# Substitutions in a nanobody against molybdopterin synthase

The target is the molybdopterin synthase catalytic subunit from Bacteroidota.

Target sequence: MEGNKHLMQGPIPAAFIAEQIGRHSDKLNIGAHAFFLGQVRSDCVEGKTVTAIEYSAYEEMILPVVKTLKEDLFNRFSDLVCLHIWHSIGVVKAGEASLLVIISTGHRKEAFQALEACVELIKEKLPVWKKELFSDGTARWI

Starting nanobody, numbered sequentially like the target: EVQLVESGGGLVQAGGSLRLSCVASGITLANKMTAWYRQPPGNERDWVATIVDEYTKYADSVKGRFTVSRDNAKNTLYLQMNSLEPEDTATYYCWDKRNKIWGQGTLVTVSS

Folding the sequences together gives this model.
Amino acid sequence: MEGNKHLMQGPIPAAFIAEQIGRHSDKLNIGAHAFFLGQVRSDCVEGKTVTAIEYSAYEEMILPVVKTLKEDLFNRFSDLVCLHIWHSIGVVKAGEASLLVIISTGHRKEAFQALEACVELIKEKLPVWKKELFSDGTARWI
Amino acid sequence: EVQLVESGGGLVQAGGSLRLSCVASGITLANKMTAWYRQPPGNERDWVATIVDEYTKYADSVKGRFTVSRDNAKNTLYLQMNSLEPEDTATYYCWDKRNKIWGQGTLVTVSS
Repeated sequence: MEGNKHLMQGPIPAAFIAEQIGRHSDKLNIGAHAFFLGQVRSDCVEGKTVTAIEYSAYEEMILPVVKTLKEDLFNRFSDLVCLHIWHSIGVVKAGEASLLVIISTGHRKEAFQALEACVELIKEKLPVWKKELFSDGTARWI
Repeated sequence: EVQLVESGGGLVQAGGSLRLSCVASGITLANKMTAWYRQPPGNERDWVATIVDEYTKYADSVKGRFTVSRDNAKNTLYLQMNSLEPEDTATYYCWDKRNKIWGQGTLVTVSS
């Protein structure tokens, strides 16, 4: 799939996160990394428990939307060196990770600022839909 | 206060057209992911169409008949519905991804 490099079927494994950390050791102009890991919570709503979230995406829109998001952040943050985004599709159980964002900058100040801005843009623009699955077999869109 | 208000629904004969509007207040719709959903009588809400930036996507059941658009100056999302079929009968809702807010809905009834 052309848009598939930002999407991952199922949860984001801990080994994948460790692998991404290791890939940045060659960039000697990086002084800070900031990570955001979105995890599925087991919320209790009116006597039933969220057991999973089912994510869906319009894959053809992912690549151009992420490209625009990256261009915006690189224009806004001159210290920004790397920006990586991965989002799960399919079923992700409570306790598992569904979103990984890696921000790498020369110094720590812009790492924090760019990470916050990136997560806000993802919440606003990334074409991913969520369906909460409950312990009683019911579901709702969120 | 963030609010989405749908309008433009009504009774229409099969083959007809309607344009739905969703006026936003308290948020700006420009450059954000917003969508139309519909809930047929006795059924769950189904996705209809999405717009983000200049990109649009449609459910297969409405492709070629429905068009989603946005007027940023009026902060309004539109759904142009053409060649309506009885199966399009539903309450239509607009949805804002960022704030997870639904409008109150507007009823569309397509008679044969």

Every structure and binding outcome here is computed, not measured.

## Asn31Thr

Q: The binder's Asn31, in CDR1, only grazes target Lys125. What does Asn31Thr do?

A: Predicted binding is reduced, and the starting design remains the baseline. The mutant has no reliable pose, and so marginal a contact does not explain the loss.

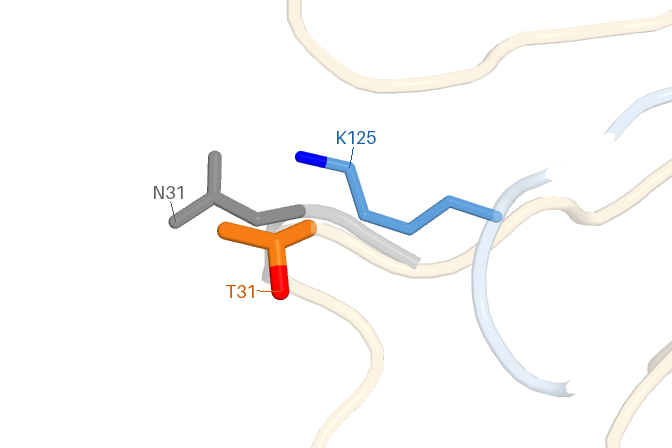
Asn31Thr beside Lys125, with the old side chain gray, the new one orange and target residues blue. The close-ups each come from a single predicted structure, whose polar contacts are dashed; only those that persist from model to model count as bonds in the text.

## Arg98Tyr

Q: In CDR3, Arg98 forms a salt bridge with target Glu120 and rests against Lys123 and Glu124. How does Arg98Tyr fare?

A: It is inferior by the score, with no dependable pose. This acidic stretch of target helix probably needs the positive charge that tyrosine lacks.

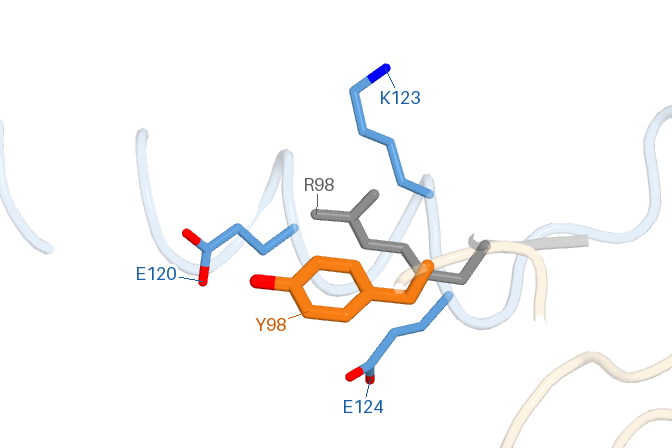
Arg98Tyr with target Glu120, Lys123 and Glu124.

## Val52Ile

Q: Val52, in CDR2, sits against target Val65 and Lys125. What follows from Val52Ile?

A: Predicted affinity falls, and the binder's placement becomes uncertain. The space between these two helical residues may be too tight for an extra carbon.

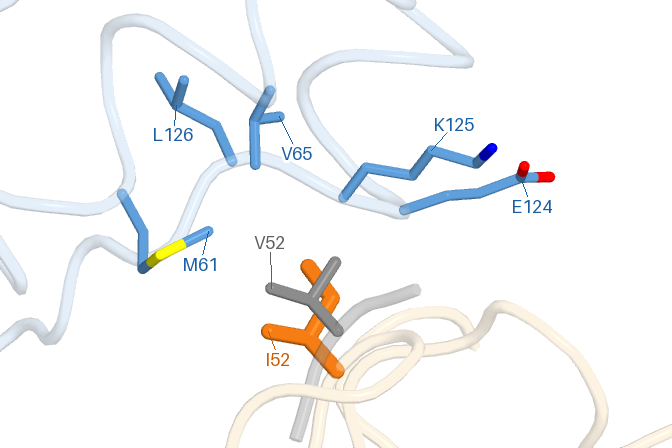
Val52Ile with target Met61, Val65, Glu124, Lys125 and Leu126.

## Glu54Gly/Lys97Asn

Q: Glu54 in CDR2 has no lasting target contact, while Lys97 in CDR3 hydrogen-bonds to the backbone of target Lys123 and touches Leu126. What about Glu54Gly/Lys97Asn?

A: This mutant is inferior by the score and cannot be placed confidently. Asparagine may be too short to reach that backbone, or glycine may loosen CDR2.

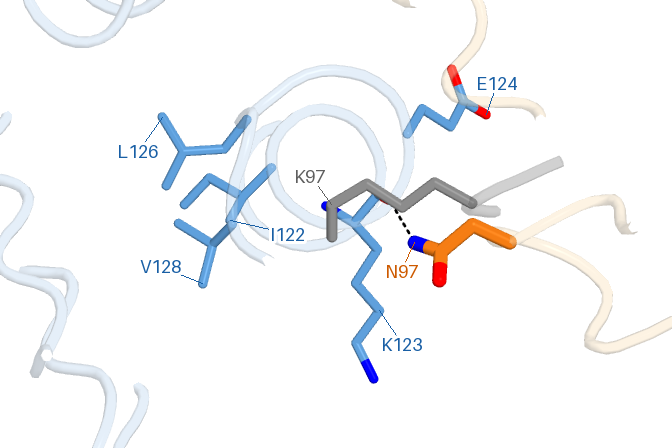
Lys97Asn with target Ile122, Lys123, Glu124, Leu126 and Val128.

## Met33Val/Asp53Gln

Q: Met33 in CDR1 makes a backbone-to-backbone hydrogen bond with target Glu124 and lies against Lys125, Pro127 and Trp129. Asp53 in CDR2 forms a salt bridge with that lysine. How does Met33Val/Asp53Gln compare?

A: Predicted binding is reduced, and no trustworthy pose emerges. Valine lacks methionine's reach and glutamine lacks aspartate's charge, so either could be responsible.

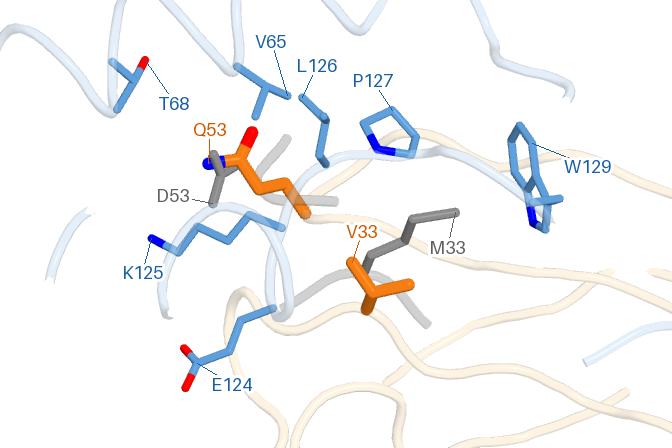
Met33Val/Asp53Gln with target Val65, Thr68, Glu124, Lys125, Leu126, Pro127 and Trp129.

## Asn31Thr/Lys57Phe

Q: Asn31 brushes target Lys125, and Lys57 in CDR2 leans on target Tyr58 and Met61. What happens with Asn31Thr/Lys57Phe?

A: Predicted affinity rises, and this mutant becomes the baseline. Thr31 still only brushes Lys125, while Phe57 covers Met61 and Pro64. The binder's Trp47 also reaches Met61, and its Tyr55 and Lys97 gain hydrogen bonds to Thr68 and the Leu126 backbone, respectively. Since Asn31Thr alone was inferior, the gain probably comes from the ring meeting a nonpolar helix face.

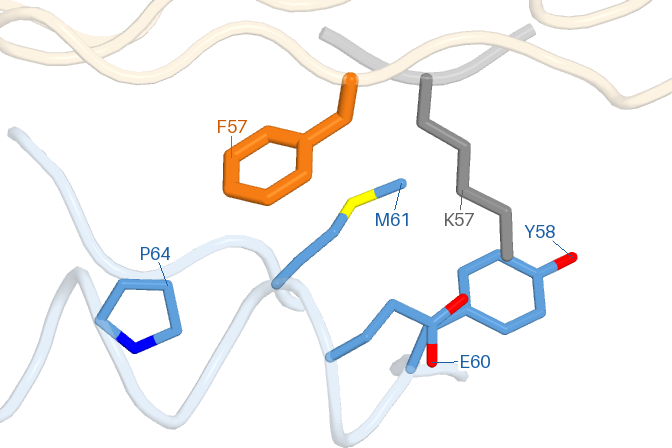
Lys57Phe with target Tyr58, Glu60, Met61 and Pro64.

## Lys97Leu/Arg98Met

Q: Lys97 now lies along target Glu124, Lys125 and Leu126, bonding to the Leu126 backbone. Arg98 pairs with target Glu120. What does Lys97Leu/Arg98Met do?

A: Predicted affinity falls sharply, with no reliable pose. Neither nonpolar side chain can donate a hydrogen bond or form a salt bridge, which likely matters here, though their effects cannot be separated.

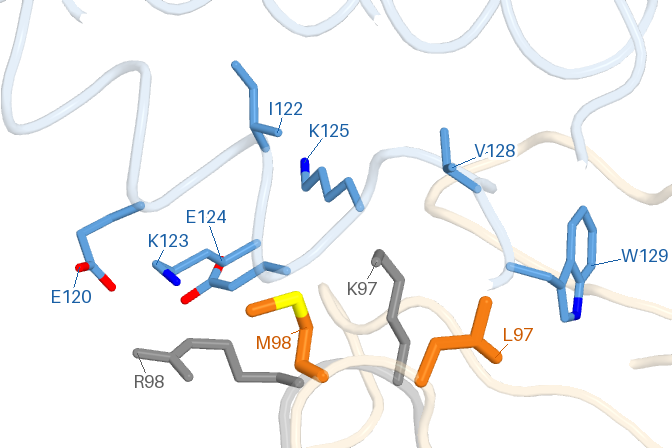
Lys97Leu/Arg98Met, laid onto the earlier design's pose, with target Glu120, Ile122, Lys123, Glu124, Lys125, Val128 and Trp129.

## Tyr55Phe/Lys100Glu

Q: Tyr55 in CDR2 touches target Pro64 and hydrogen-bonds to Thr68. Lys100 in CDR3 sits near the like-charged target Lys130. How does Tyr55Phe/Lys100Glu fare?

A: It is superior by the score, and both substitutions are carried forward. Phe55 gives up the hydrogen bond and lies on Pro64 and Val65, while Glu100 forms a salt bridge with Lys130. The binder's Trp95 meets Trp129, and its Lys97 bonds to the Ile122 and Lys123 backbones. Turning repulsion into attraction plausibly helps, but the nonpolar packing may contribute too.

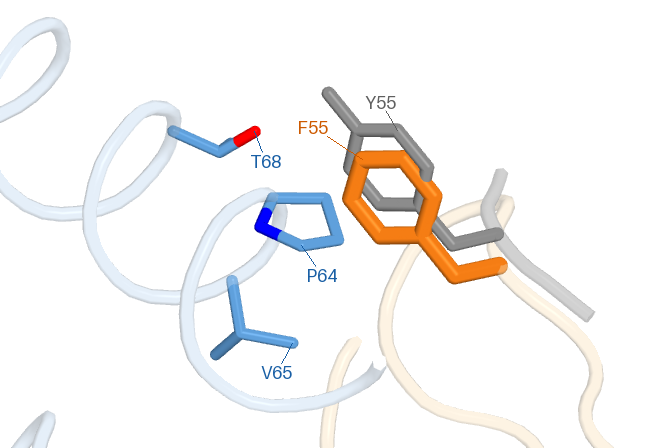
Tyr55Phe with target Pro64, Val65 and Thr68.

## Thr50Val

Q: Thr50, in CDR2, makes only faint contact with Trp129 on a target strand. What comes of Thr50Val?

A: Predicted binding is greatly improved, giving a new baseline. Val50 packs against Trp129, while the binder's Trp95 leaves that ring and its Trp47 gains a hydrogen bond to target Tyr58. Valine has threonine's shape with a methyl in place of the hydroxyl, which probably suits the aromatic surface better.

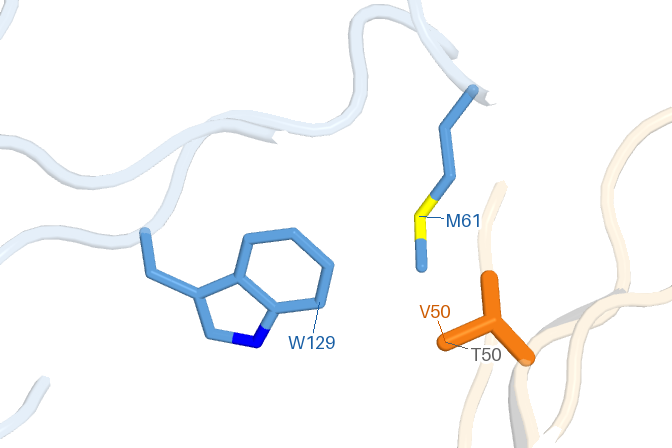
Thr50Val with target Met61 and Trp129.

## Val52Gly

Q: Val52 still contacts target Val65 and Lys125. What is the effect of Val52Gly?

A: The mutant is far inferior by the score. Gly52 holds no steady contact, the binder's Met33 loses its Glu124 backbone bond and Trp129 contact, and Asp53 no longer packs against Lys125. A new salt bridge from framework Glu44 to target Lys131 does not compensate. With isoleucine also inferior, this site seems to need a valine-sized filling.

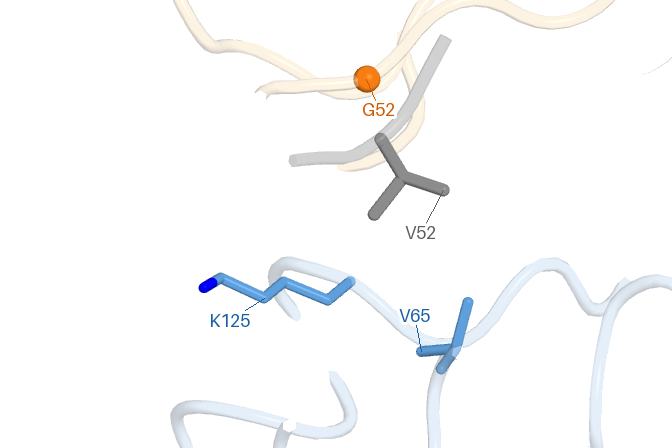
Val52Gly with target Val65 and Lys125.

## Thr34Gln/Asp53Tyr

Q: Thr34 in CDR1 has no regular target contact, and Asp53 rests on target Lys125, forming a salt bridge. How does Thr34Gln/Asp53Tyr compare?

A: Predicted affinity rises, and the pair joins the baseline. Tyr53 spans Val65, Thr68 and Lys125 and hydrogen-bonds to Asp72. Lys125 also gains a hydrogen bond from the binder's Thr31 and contact with its Lys97. The ring's broad coverage may outweigh the lost salt bridge, although an indirect effect of Gln34, which stays off the target, cannot be excluded.

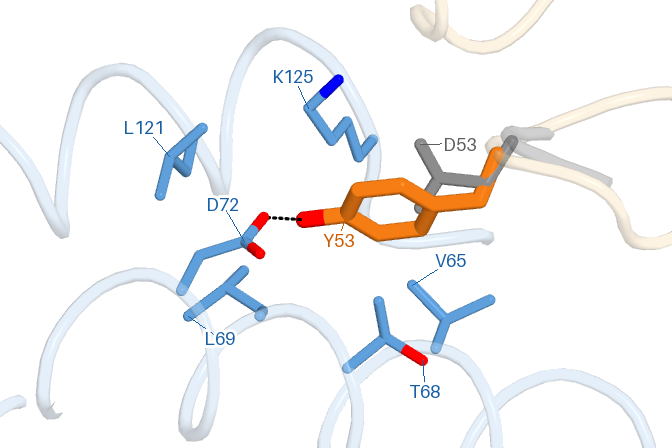
Asp53Tyr with target Val65, Thr68, Leu69, Asp72, Leu121 and Lys125.

## Tyr53Asp/Phe55Tyr

Q: Tyr53 links target Val65, Thr68, Asp72 and Lys125, while Phe55 covers target Pro64 and Val65. What happens with Tyr53Asp/Phe55Tyr?

A: Predicted binding is reduced. Asp53 regains the Lys125 salt bridge and Tyr55 the Thr68 hydrogen bond, but both leave Val65. The Asp72 bond disappears, as does Thr31's bond to Lys125. The restored polar contacts apparently cannot replace what is lost.

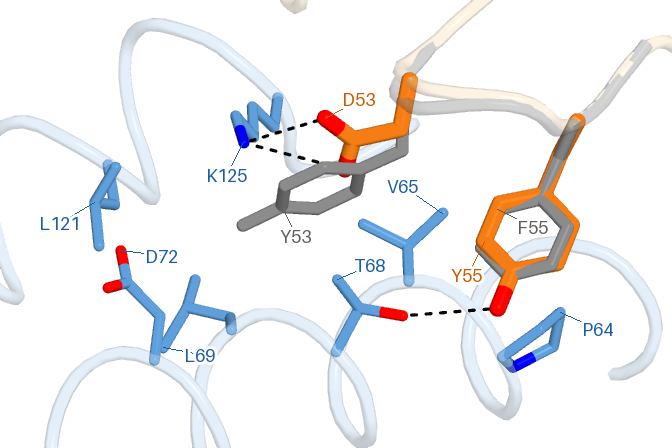
Tyr53Asp/Phe55Tyr with target Pro64, Val65, Thr68, Leu69, Asp72, Leu121 and Lys125.

## Tyr53Asp/Phe57Lys

Q: Tyr53 bridges two target helices, and Phe57 rests on target Met61. What does Tyr53Asp/Phe57Lys do?

A: Predicted affinity drops steeply. Asp53 pairs with Lys125, while Lys57 pairs with Glu60 and touches Tyr58 and Met61. The binder's Val50 and Lys97 add contacts, but Thr31 loses its Lys125 bond, and Met33 and framework Tyr37 lose their hold on Trp129. Together, the two rings seem to seat the binder better than salt bridges do.

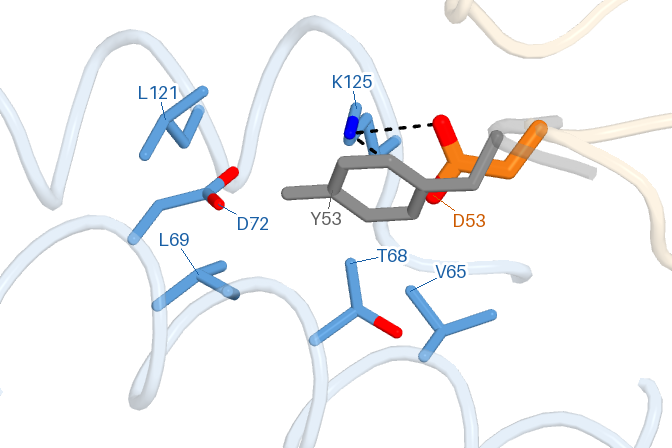
Tyr53Asp with target Val65, Thr68, Leu69, Asp72, Leu121 and Lys125.

## Lys97Met/Glu100Asp

Q: Lys97 bonds to the backbones of target Lys123 and Leu126. Glu100 pairs with target Lys130 and touches Ile142. How does Lys97Met/Glu100Asp fare?

A: By the score, it is much inferior. Met97 lies along Glu124, Lys125 and Leu126 without hydrogen bonds. Asp100 keeps Ile142 but loses the salt bridge, probably because it is shorter. Either loss could drive the result.

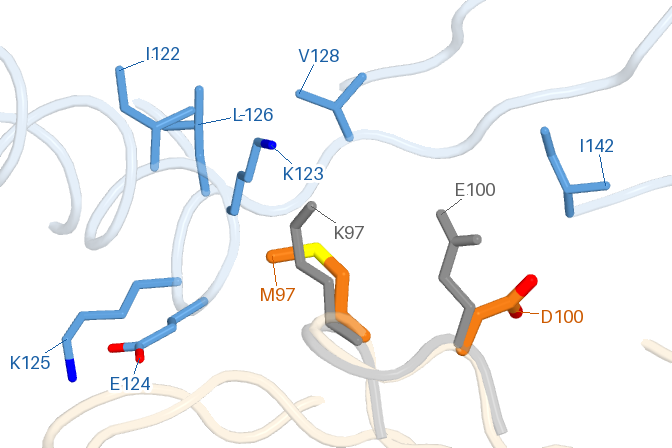
Lys97Met/Glu100Asp with target Ile122, Lys123, Glu124, Lys125, Leu126, Val128 and Ile142.

## Tyr53Gln

Q: Tyr53 packs against target Val65, Thr68 and Lys125 and bonds to Asp72. What follows from Tyr53Gln?

A: Predicted binding is reduced. Gln53 keeps Thr68 and Lys125 but reaches neither Val65 nor Asp72. This lone substitution shows that tyrosine itself matters, probably through its broad ring and far-reaching hydroxyl.

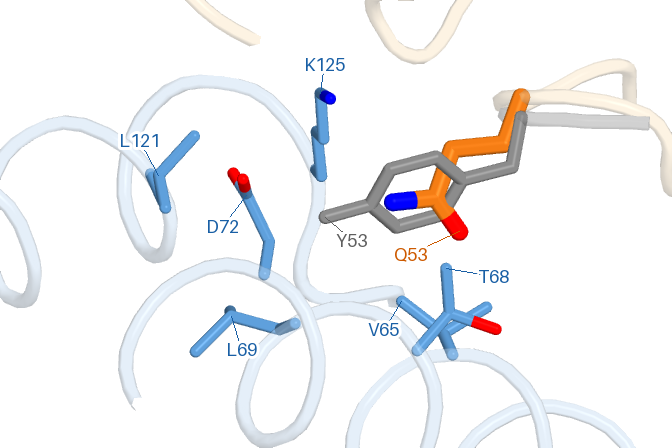
Tyr53Gln with target Val65, Thr68, Leu69, Asp72, Leu121 and Lys125.

## Phe57Trp/Arg98Lys

Q: Phe57 touches target Met61. Arg98 pairs with target Glu120 and lies against Glu124 and the like-charged Lys123. What about Phe57Trp/Arg98Lys?

A: Predicted binding is essentially unchanged, so the baseline stays. Trp57 spreads over Glu60, Met61, Pro64 and Val65, and Lys98 forms salt bridges with Glu120 and Glu124. The binder's Lys97 trades its Lys125 contact for an Ile122 backbone bond. Preserving a ring and a positive charge may be enough, though opposing effects could cancel.

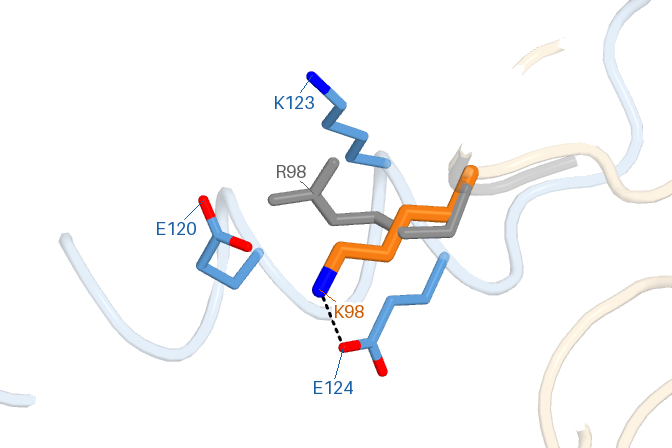
Arg98Lys with target Glu120, Lys123 and Glu124.

## The final design and what the target wants

The best design carries Asn31Thr/Thr34Gln/Thr50Val/Asp53Tyr/Tyr55Phe/Lys57Phe/Lys100Glu. It is far superior to the start by the score, and its interface is confidently predicted.

Final sequence: EVQLVESGGGLVQAGGSLRLSCVASGITLATKMQAWYRQPPGNERDWVAVIVYEFTFYADSVKGRFTVSRDNAKNTLYLQMNSLEPEDTATYYCWDKRNEIWGQGTLVTVSS

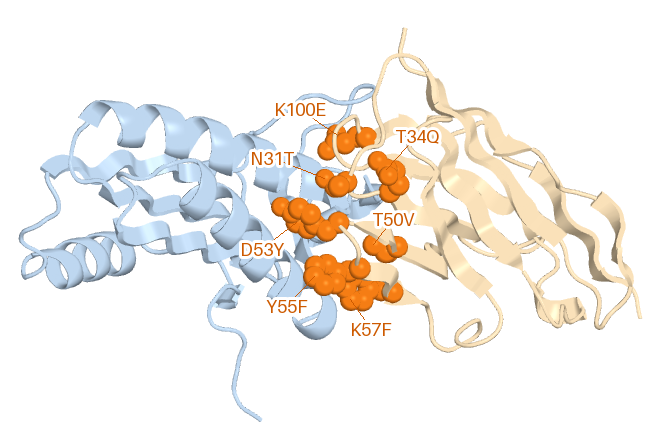
The whole final complex, with the target pale blue, the binder pale orange and side chains that differ from the start as orange spheres.

The predictions favor nonpolar coverage of target Met61, Pro64, Val65 and Trp129. On the binder, that means valine at 50 and 52, rings at 55 and 57, and a tyrosine at 53 that also reaches target Asp72. The binder's Met33, Tyr37 and Trp47 complete the surroundings of Trp129, with Met33 also bonding to the target backbone.

In CDR3, they favor long, charged side chains: lysine at 97 for the target backbone around Lys123 and Leu126, a positive residue at 98 for target Glu120, and glutamate at 100 for target Lys130. The evidence for 97 and 100 comes only from paired substitutions.

The predictions argue against enlarging or removing the side chain at 52, placing a hydroxyl at 50, neutralizing 97 or 98, or trading the CDR2 rings for salt bridges.